Design review of a minibinder against an anti-sigma factor antagonist from Pseudomonadota

Target sequence: MEITEDKIDGQVVISLSGRIDSTAAVEFEEKLIEIIDKGNNTMIIDFLRIQFISSAGLRVLLLAAKKVKPYGGKIVLCDMSKDVREVFDISGFSSIFDIQDNVTAAVAAIKKAN

Starting binder sequence: MNYFELLIEVSDDFEEFEDFLAFILTFARRELREGGKSKEEVMEEVKEFVREFLRERGIPVPQ

Backbone model:
């Protein structure tokens, strides 16, 4: 799995590529914790190139959401395939995360909340 | 209160939390593919699994 970090319109954007299996979840967690520890409590996670997410990957997202909440932070997800989005829908996690169609919509959602 | 928000807040207290996540994902995927249930029916069953998980561990669950 590949992870890249960018800044788009002042927002941290994390782009993921590949599969978020149990092994990849370790690297994913380390990256998100690193970003949060630098003082970034709001970020966008782009799923454009993600085909699969495991329960371990979902747990990483939940951990990150829990870590940013005390600081008024927010994690916005975007660009989910139908199959990945269905995982969030049927597991009930769609009610927890702000899921947007694309990065542009995700940036707009963050600005609207501010 | 959202059941899933409560689940997240207490998740560190339980060793079996990741196993529970794996269970609900496996259950939900199977039921949609093979079980003849609608997405809405599966989502309601997942909610009941979360409620039961919390109740069994002594955590008050909103109705």
């Amino acid at each position: 799995m590949e992870i890249t970090e960018d800044k788009i319109d002042g927002q941290v954007v994390i782009s993921l590529s590949g599969r978020i299996d149990s092994t990849a979840a370790v690297e994913f967690e380390e990256k998100l914790i690193e970003i949060i520890d630098k003082g970034n409590n709001t970020m966008i996670i782009d799923f454009l190139r993600i085909q699969f997410i495991s329960s371990a990957g979902l747990r990483v997202l939940l951990l990150a959401a829990k870590k940013v909440k005390p600081y008024g932070g927010k994690i916005v997800l975007c660009d989910m395939s139908k199959d990945v989005r269905e995982v969030f829908d049927i597991s009930g996690f769609s009610s927890i995360f702000d899921i947007q169609d694309n990065v542009t919509a995700a940036v707009a959602a963050i600005k609207k909340a501010n | 209160m959202n059941y899933f928000e409560l689940l997240i807040e207490v998740s560190d207290d339980f060793e079996e939390f990741e196993d529970f996540l794996a269970f609900i994902l496996t259950f939900a995927r199977r039921e949609l593919r093979e079980g003849g249930k609608s997405k809405e029916e599966v989502m309601e069953e997942v909610k009941e699994f979360v409620r039961e998980f919390l109740r069994e561990r002594g955590i008050p669950v909103p109705q």

All structures were computed rather than measured, as was every judgment of whether a mutation helped binding, hurt it or left it unchanged.

1. The first trial changed Ile24 to Val in the binder's second helix, where the isoleucine only grazed the target's Ser91. By the model, the variant was about as likely to bind as the starting design, which remained the parent sequence. Valine rested more fully against Ser91 despite being shorter. Both side chains are branched and nonpolar, and the extra carbon of isoleucine apparently contributed little.

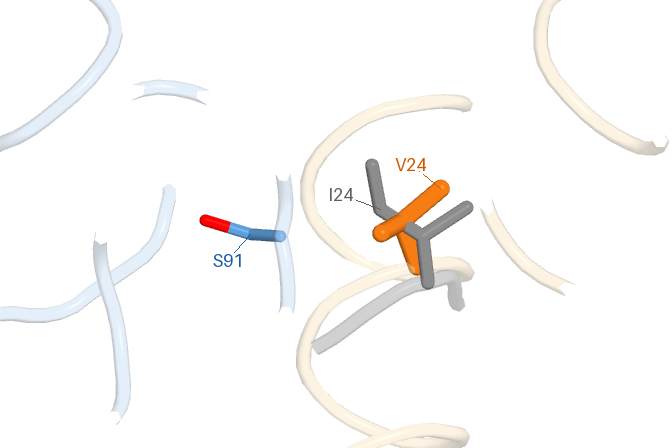
Ile24 to Val beside the target's Ser91, with the old side chain in gray, the new one in orange and target residues in blue. These views use one predicted model apiece and draw its polar contacts as dashes; the description keeps to bonds found in a majority of the models.

2. Leu21 to His, Ala28 to Lys and Val46 to Ile were made together. In the second helix, Leu21 lay against the target's Arg59 and Phe93, and Ala28 against its Ile90; Val46, in the third helix, met the target's Ser91. The model rated this combination less likely to bind, and it was dropped. No reliable placement on the target emerged, so new contacts could not be read. Putting a polar ring and a charged chain against largely nonpolar surface may have been costly, but no mutation could be singled out.

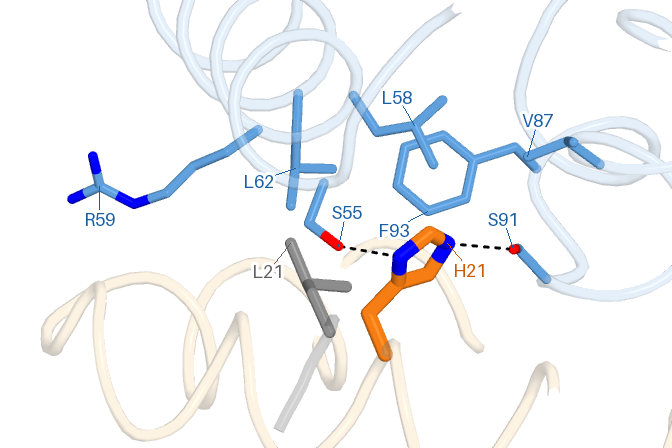
Leu21 to His, shown with target residues including Leu58, Arg59, Leu62 and Phe93.

3. Ala22, a second-helix residue in marginal contact with the target's Ser55, was changed to Ser. The predicted likelihood of binding was essentially unchanged, and the parent sequence stood. Serine made the same faint contact, suggesting that its hydroxyl found no useful partner at this edge of the interface.

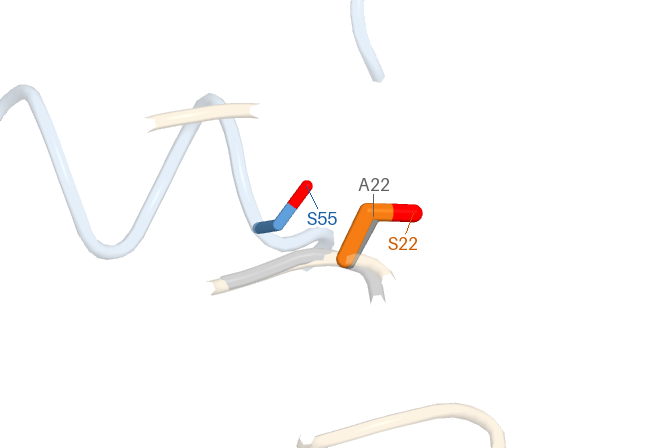
Ala22 to Ser next to the target's Ser55.

4. Leu32 to Phe enlarged a second-helix side chain that sat against the target's Glu86 and Ile90. The variant came out neither more nor less likely to bind in the model and was not kept. Phenylalanine retained both partners, while elsewhere the binder's Glu5 settled against the target's Ile96 and its Leu21 reached the target's Leu62. There seemed to be room for a ring in this setting, but no reward for it.

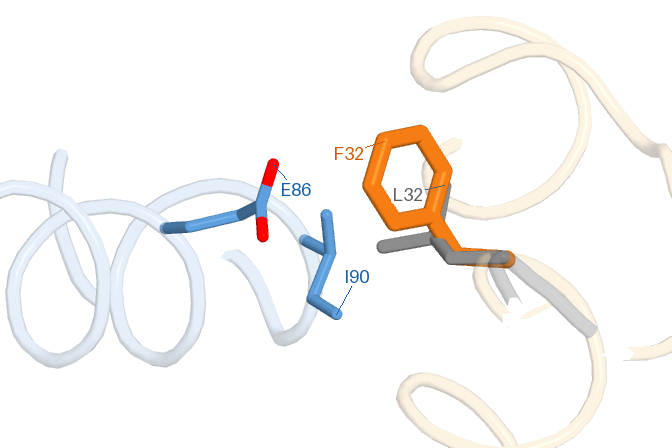
Leu32 to Phe with the target's Glu86 and Ile90.

5. This trial combined Phe17 to Glu, Glu18 to Gln and Leu21 to Met, all in the second helix. On the target, Phe17 had covered Arg59 and Leu62, Glu18 had touched Ala56, and Leu21 had met Arg59 and Phe93. Binding became less likely, by the model, and the mutations were discarded. The complex could not be predicted with confidence. Glutamate might in principle pair with Arg59, but it could not replace an aromatic ring's cover of Leu62. That was one plausible cost, inseparable from the other two changes.

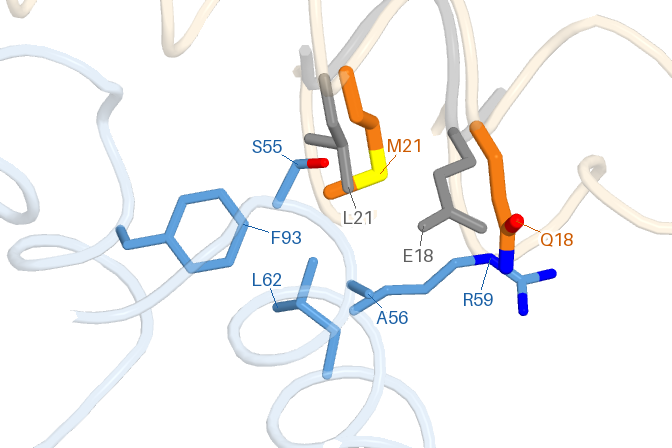
Leu21 to Met and Glu18 to Gln, with the target's Ser55, Ala56, Arg59, Leu62 and Phe93.

6. Three binder positions received methionine: Glu5 to Met in the first helix, and Glu18 to Met and Leu25 to Met in the second. Glu5 had brushed the target's Ile96, Glu18 had lain on its Ala56, and Leu25 on its Ser55 and Leu58. The model judged the result less likely to bind, so the parent sequence was retained. It gave no dependable binding arrangement from which to read a cause. Methionine is nonpolar but flexible, and may have fitted less definitely than Leu25; losing two surface charges could also have mattered.

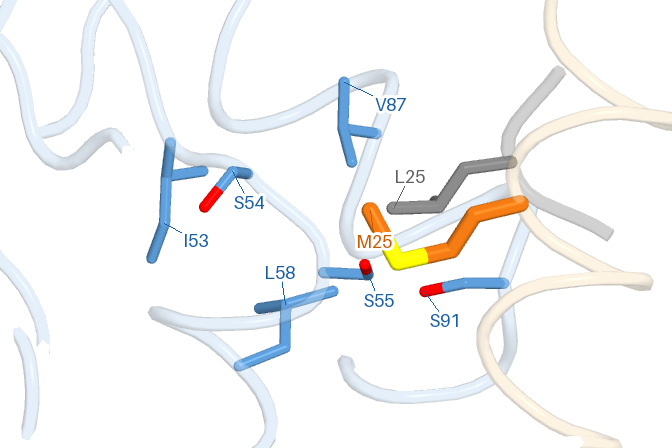
Leu25 to Met, shown with target residues including Ile53, Ser55, Leu58 and Val87.

7. Ala28 to Val was made alone, at the second-helix position that touched the target's Ile90. This variant was far more likely to bind, by the model, and became the parent sequence. Valine kept Ile90 and extended to the target's Ser91. The binder's Glu18 also gained contact with the target's Ser55 and a hydrogen bond to the backbone of Ala56, and its Leu21 reached the target's Leu58. In exchange, the binder's Phe4 left the target's Ile96, and its Lys39 lost contact with the target's Asp89, salt bridge included. The two added methyl groups probably filled space that alanine had left empty and seated the helix better.

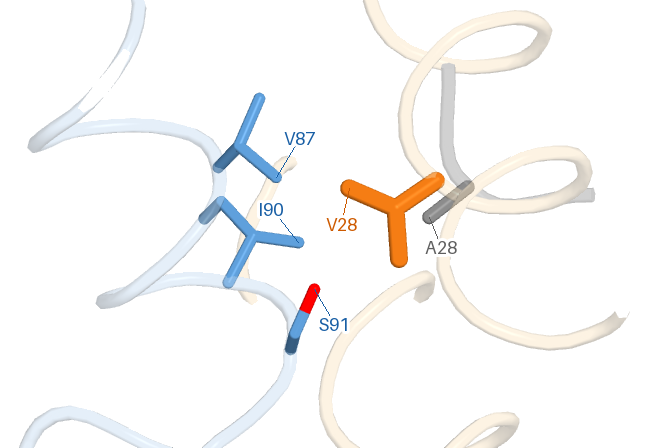
Ala28 to Val beside the target's Val87, Ile90 and Ser91.

8. Ile8 to Leu and Ser11 to Ala, in the first helix, were combined with Glu48 to Gly in the third. Ile8 had rested on the target's Leu62 and Lys66, Ser11 had skimmed Lys66, and Glu48 had no persistent target contact. The model found the variant more likely to bind, and all three mutations entered the parent sequence. Leu8 kept the same partners, Ala11 lightly touched the target's Leu63 as well as Lys66, and Gly48 stayed out of the interface. The binder's Phe4 regained the target's Ile96. Leucine and alanine favor helices more than the residues they replaced, so a steadier first helix was a possible explanation, though no mutation was isolated.

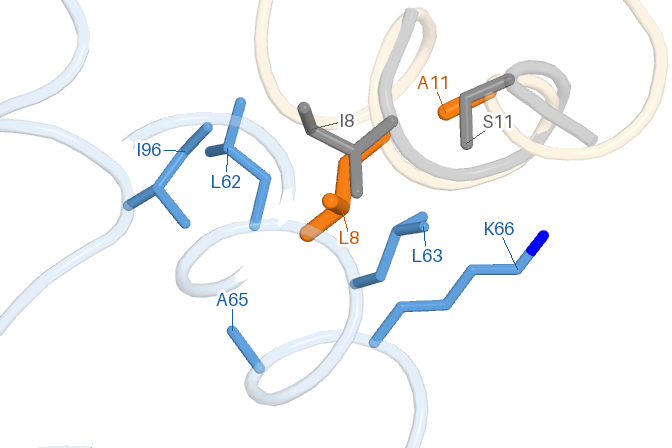
Ile8 to Leu and Ser11 to Ala, with the target's Leu62, Leu63, Lys66 and Ile96.

9. Leu32 to Phe was tried on the updated parent sequence, in which the leucine still lay against the target's Glu86 and Ile90. This time the model made it less likely to bind, and leucine stayed. The ring kept both partners and added the target's Val87, so the contacts alone did not explain the decline. Val28 now sat one helical turn away and shared Ile90, perhaps leaving less room for a ring than Ala28 had in trial 4.

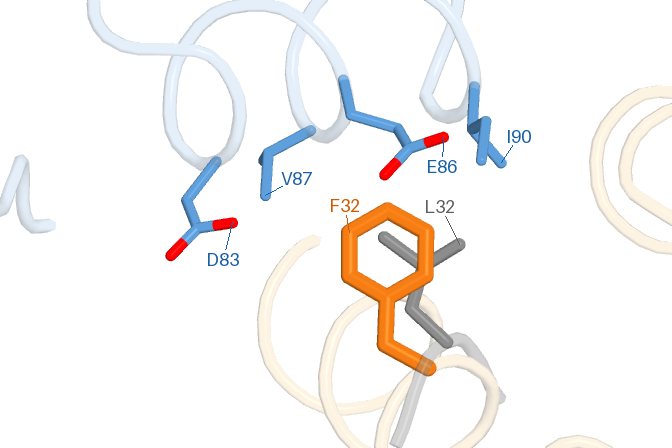
Leu32 to Phe among the target's Asp83, Glu86, Val87 and Ile90.

10. Met43 to Ser shortened a third-helix side chain that leaned on the target's Ile90. The modelled chance of binding held about level, and the mutation was not carried forward. Serine scarcely reached Ile90, while the binder's Glu5 formed a salt bridge with the target's Lys69. Methionine may have been dispensable because the binder's Val28 and Leu32 also covered Ile90, or the new salt bridge may have offset its loss.

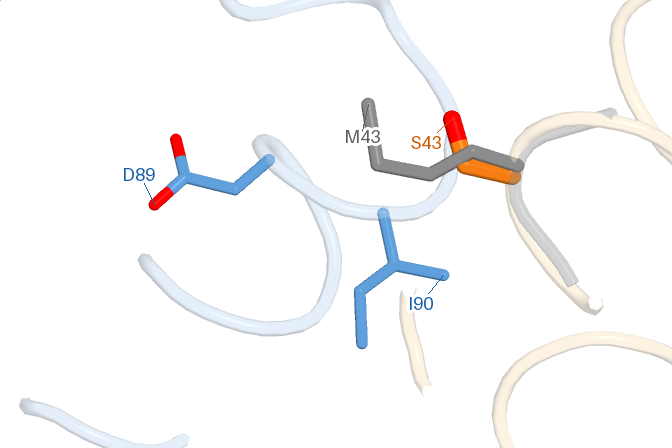
Met43 to Ser near the target's Asp89 and Ile90.

11. Leu21 to Ile and Val28 to Ala, in the second helix, came with Arg57 to Lys in the third. Leu21 had spanned the target's Ser55, Leu58, Arg59, Leu62 and Phe93, and Val28 its Ile90 and Ser91; Arg57 had no lasting contact with the target. By the model, the variant was far less likely to bind, and it was set aside. Ile21 lost Leu62, Ala28 lost Ser91, and Lys57 remained clear of the target, although the binder's Ile24 moved onto Ser91. Undoing the mutation from trial 7 probably explained much of the drop, and isoleucine's different branching may have added to it.

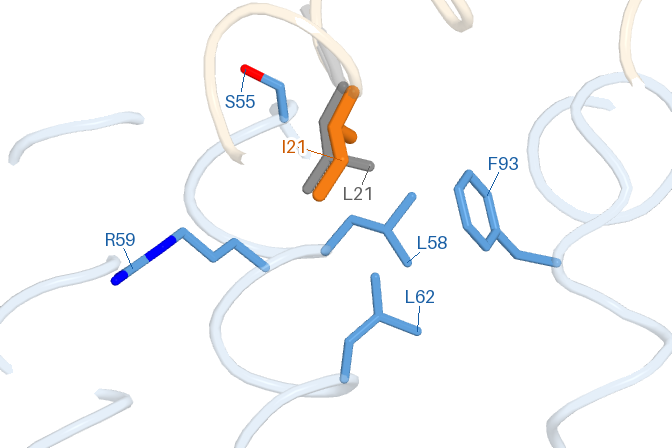
Leu21 to Ile with the target's Ser55, Leu58, Arg59, Leu62 and Phe93.

12. Asp12 to Lys reversed the charge of a first-helix residue that formed a salt bridge with the target's Lys66. The reversal left the binder less likely to bind in the model, and aspartate was retained. Lys12 made only glancing contact with Lys66. The simplest reading was that an attraction between opposite charges had given way to repulsion between like ones.

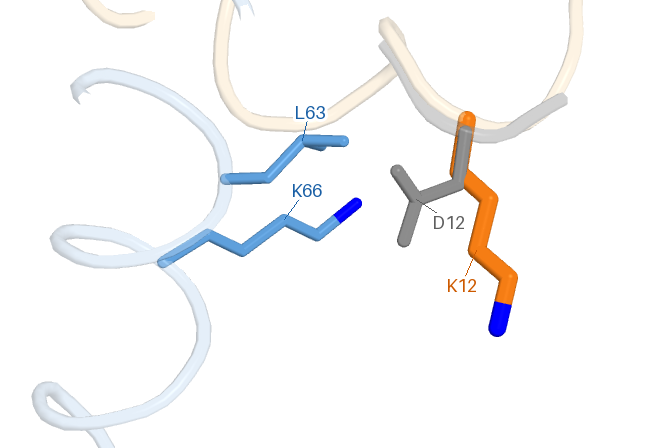
Asp12 to Lys beside the target's Leu63 and Lys66.

13. Ile24, in light contact with the target's Ser91 and Phe93 from the second helix, was mutated to Tyr. The model considered this variant far less likely to bind, and the parent sequence was unchanged. Locally the fit looked richer: tyrosine pressed against both residues and hydrogen-bonded to the Ser91 backbone. The binder's Val28 also reached the target's Val87, and its Lys39 the target's Glu86. However, the binder's Glu18 and Leu21 lost the contacts with the target's Ser55, Ala56 backbone and Leu58 that had appeared in trial 7. The bulky ring may have levered the helix out of position, as the smaller valine of trial 1 had not.

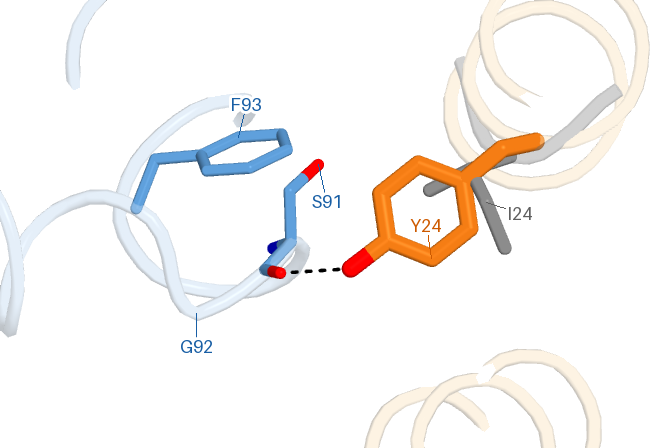
Ile24 to Tyr with the target's Ser91, Gly92 and Phe93.

14. Ala22 to Ser was repeated on the current parent sequence, where alanine still just reached the target's Ser55. The variant was about equally likely to bind, by the model, and was not adopted. Serine's contact was no closer, which supported the view that either small residue suited this peripheral position.

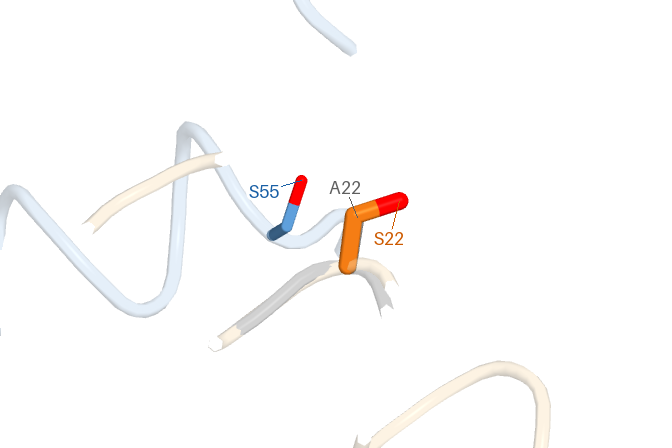
Ala22 to Ser alongside the target's Ser55.

15. Phe14 to Glu, in the loop after the first helix, was joined by Thr26 to Val and Arg29 to Leu in the second helix. Phe14 and Thr26 had no consistent target contacts, whereas Arg29 lay against the target's Phe52 and hydrogen-bonded to the backbone of its Ile53. Together the mutations made binding far less likely in the model, and none was kept. The variant could not be placed on the target with any certainty. Leucine's side chain cannot supply arginine's hydrogen bond, which offered one explanation, but the other mutations might have disturbed the binder's own fold.

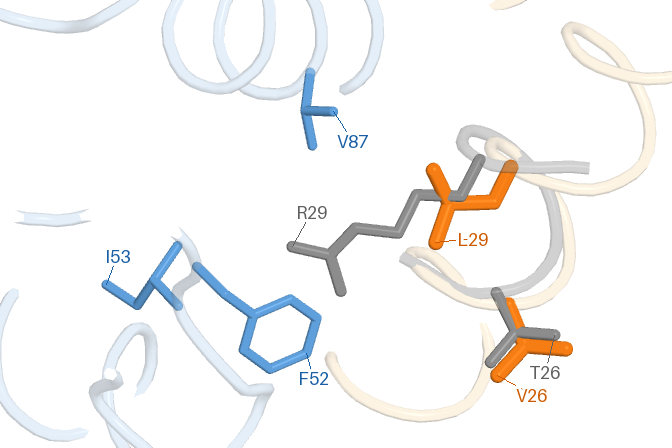
Arg29 to Leu and Thr26 to Val, laid onto the parent sequence's pose near the target's Phe52, Ile53 and Val87.

16. Phe4 to Gln replaced a first-helix ring that lay across the target's Ser91, Gly92, Phe93 and Ile96. By the model, the glutamine variant was more likely to bind, and it became the parent sequence. Gln4 stayed against Gly92 and Phe93 and formed a hydrogen bond to the Ser91 backbone. The binder's Glu5 took over Ile96, its Leu8 gained a backbone hydrogen bond with the target's Lys66, and its Ile24 closed on Ser91, while its Phe17 left the target's Leu62. A slimmer, polar side chain probably satisfied an exposed backbone group and let the first helix sit more snugly.

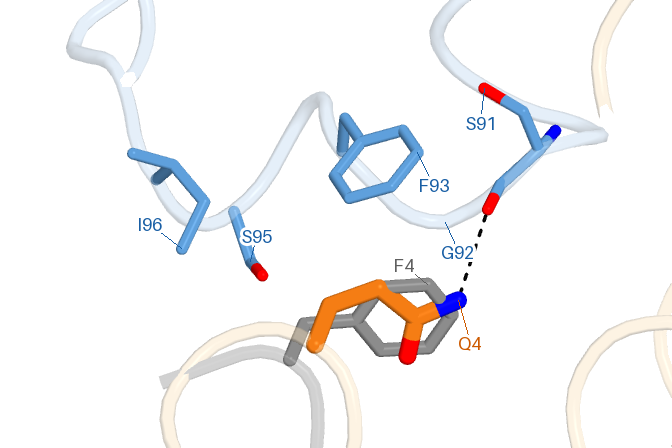
Phe4 to Gln with the target's Ser91, Gly92, Phe93, Ser95 and Ile96.

17. Gln4 to Phe, Val28 to Gly and Lys39 to Leu altered one position in each helix. Gln4 had been hydrogen-bonded to the target's Ser91 backbone and touched its Gly92 and Phe93. Val28 had covered the target's Ile90 and Ser91, and Lys39 had lain on Ile90 while forming a salt bridge with the target's Glu86. The model rated the variant far less likely to bind, and it was rejected. Phe4 touched Ser91, Gly92 and Ile96 without the hydrogen bond, Gly28 hardly met Ile90, and Leu39 rested on the target's Asp89 with no charge to pair. Contacts elsewhere shifted both ways, including the loss of the target's Leu58 by the binder's Leu21. Removing two residues already shown to help was the probable cause, and the share due to Leu39 was unknown.

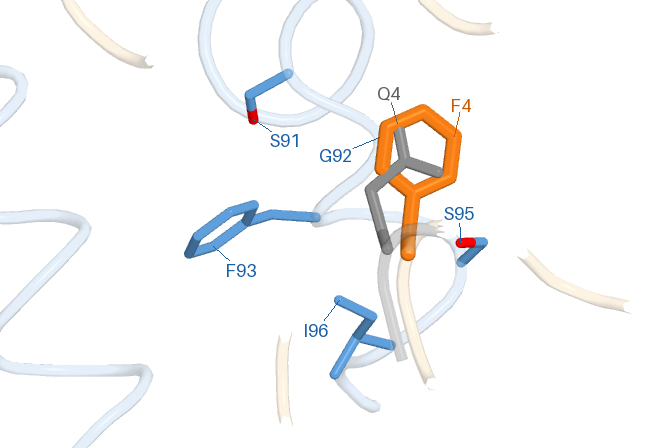
Gln4 to Phe with the target's Ser91, Gly92, Phe93, Ser95 and Ile96.

18. Arg29 to Phe was made alone, at the second-helix position that touched the target's Phe52 and hydrogen-bonded to its Ile53 backbone. The variant was less likely to bind, by the model, and arginine stayed. Phe29 lost both interactions and lay against the target's Val87 instead, and the binder's Glu5 came away from the target's Ile96. As with leucine in trial 15, a nonpolar side chain apparently could not replace a long hydrogen-bond donor reaching the target's loop.

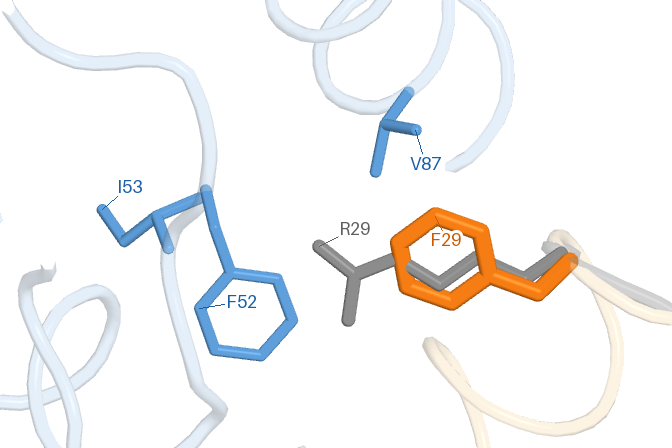
Arg29 to Phe near the target's Phe52, Ile53 and Val87.

The best design was the one from trial 16, carrying Phe4 to Gln, Ile8 to Leu, Ser11 to Ala, Ala28 to Val and Glu48 to Gly. By the model, it was far more likely to bind than the starting design, and its interface was predicted with confidence.

Final binder sequence: MNYQELLLEVADDFEEFEDFLAFILTFVRRELREGGKSKEEVMEEVKGFVREFLRERGIPVPQ

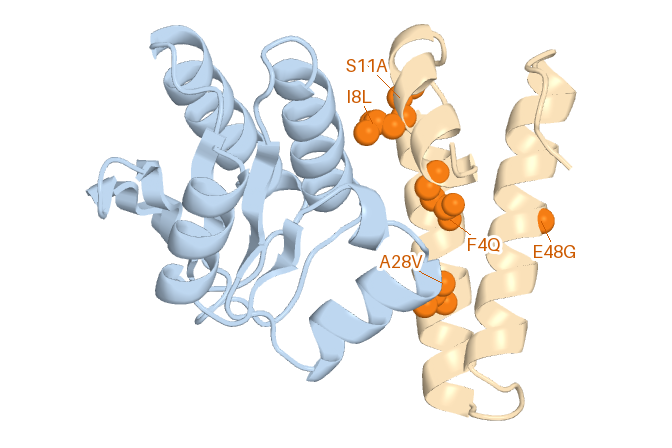
The whole final complex, with the target in pale blue, the binder in pale orange and the side chains that differ from the start as orange spheres.

The predictions favored a closely fitted nonpolar center on the binder's second helix. Valine at position 28, against the target's Ile90 and Ser91, gave the clearest gain. Leu21 and Leu25 covered the patch around the target's Leu58, and Leu8 met its Leu62, Lys66 and Ile96 from the first helix, though these leucines were never tested singly. Around that center, the model preferred polar side chains with specific partners: glutamine at binder position 4 for the target's Ser91 backbone, aspartate at 12 for its Lys66, and arginine at 29 for its Ile53 backbone. Binder positions 22 and 43 tolerated serine, and position 24 tolerated valine.

The predictions argued against shrinking binder position 28, placing a positive charge at 12, or making 29 nonpolar. They also disfavored tyrosine at 24 and, in a design already carrying Val28, phenylalanine at 32. Both rings added local contacts yet lowered predicted binding, so the model appeared to favor side chains just large enough to fill the available space without unseating the rest of the interface.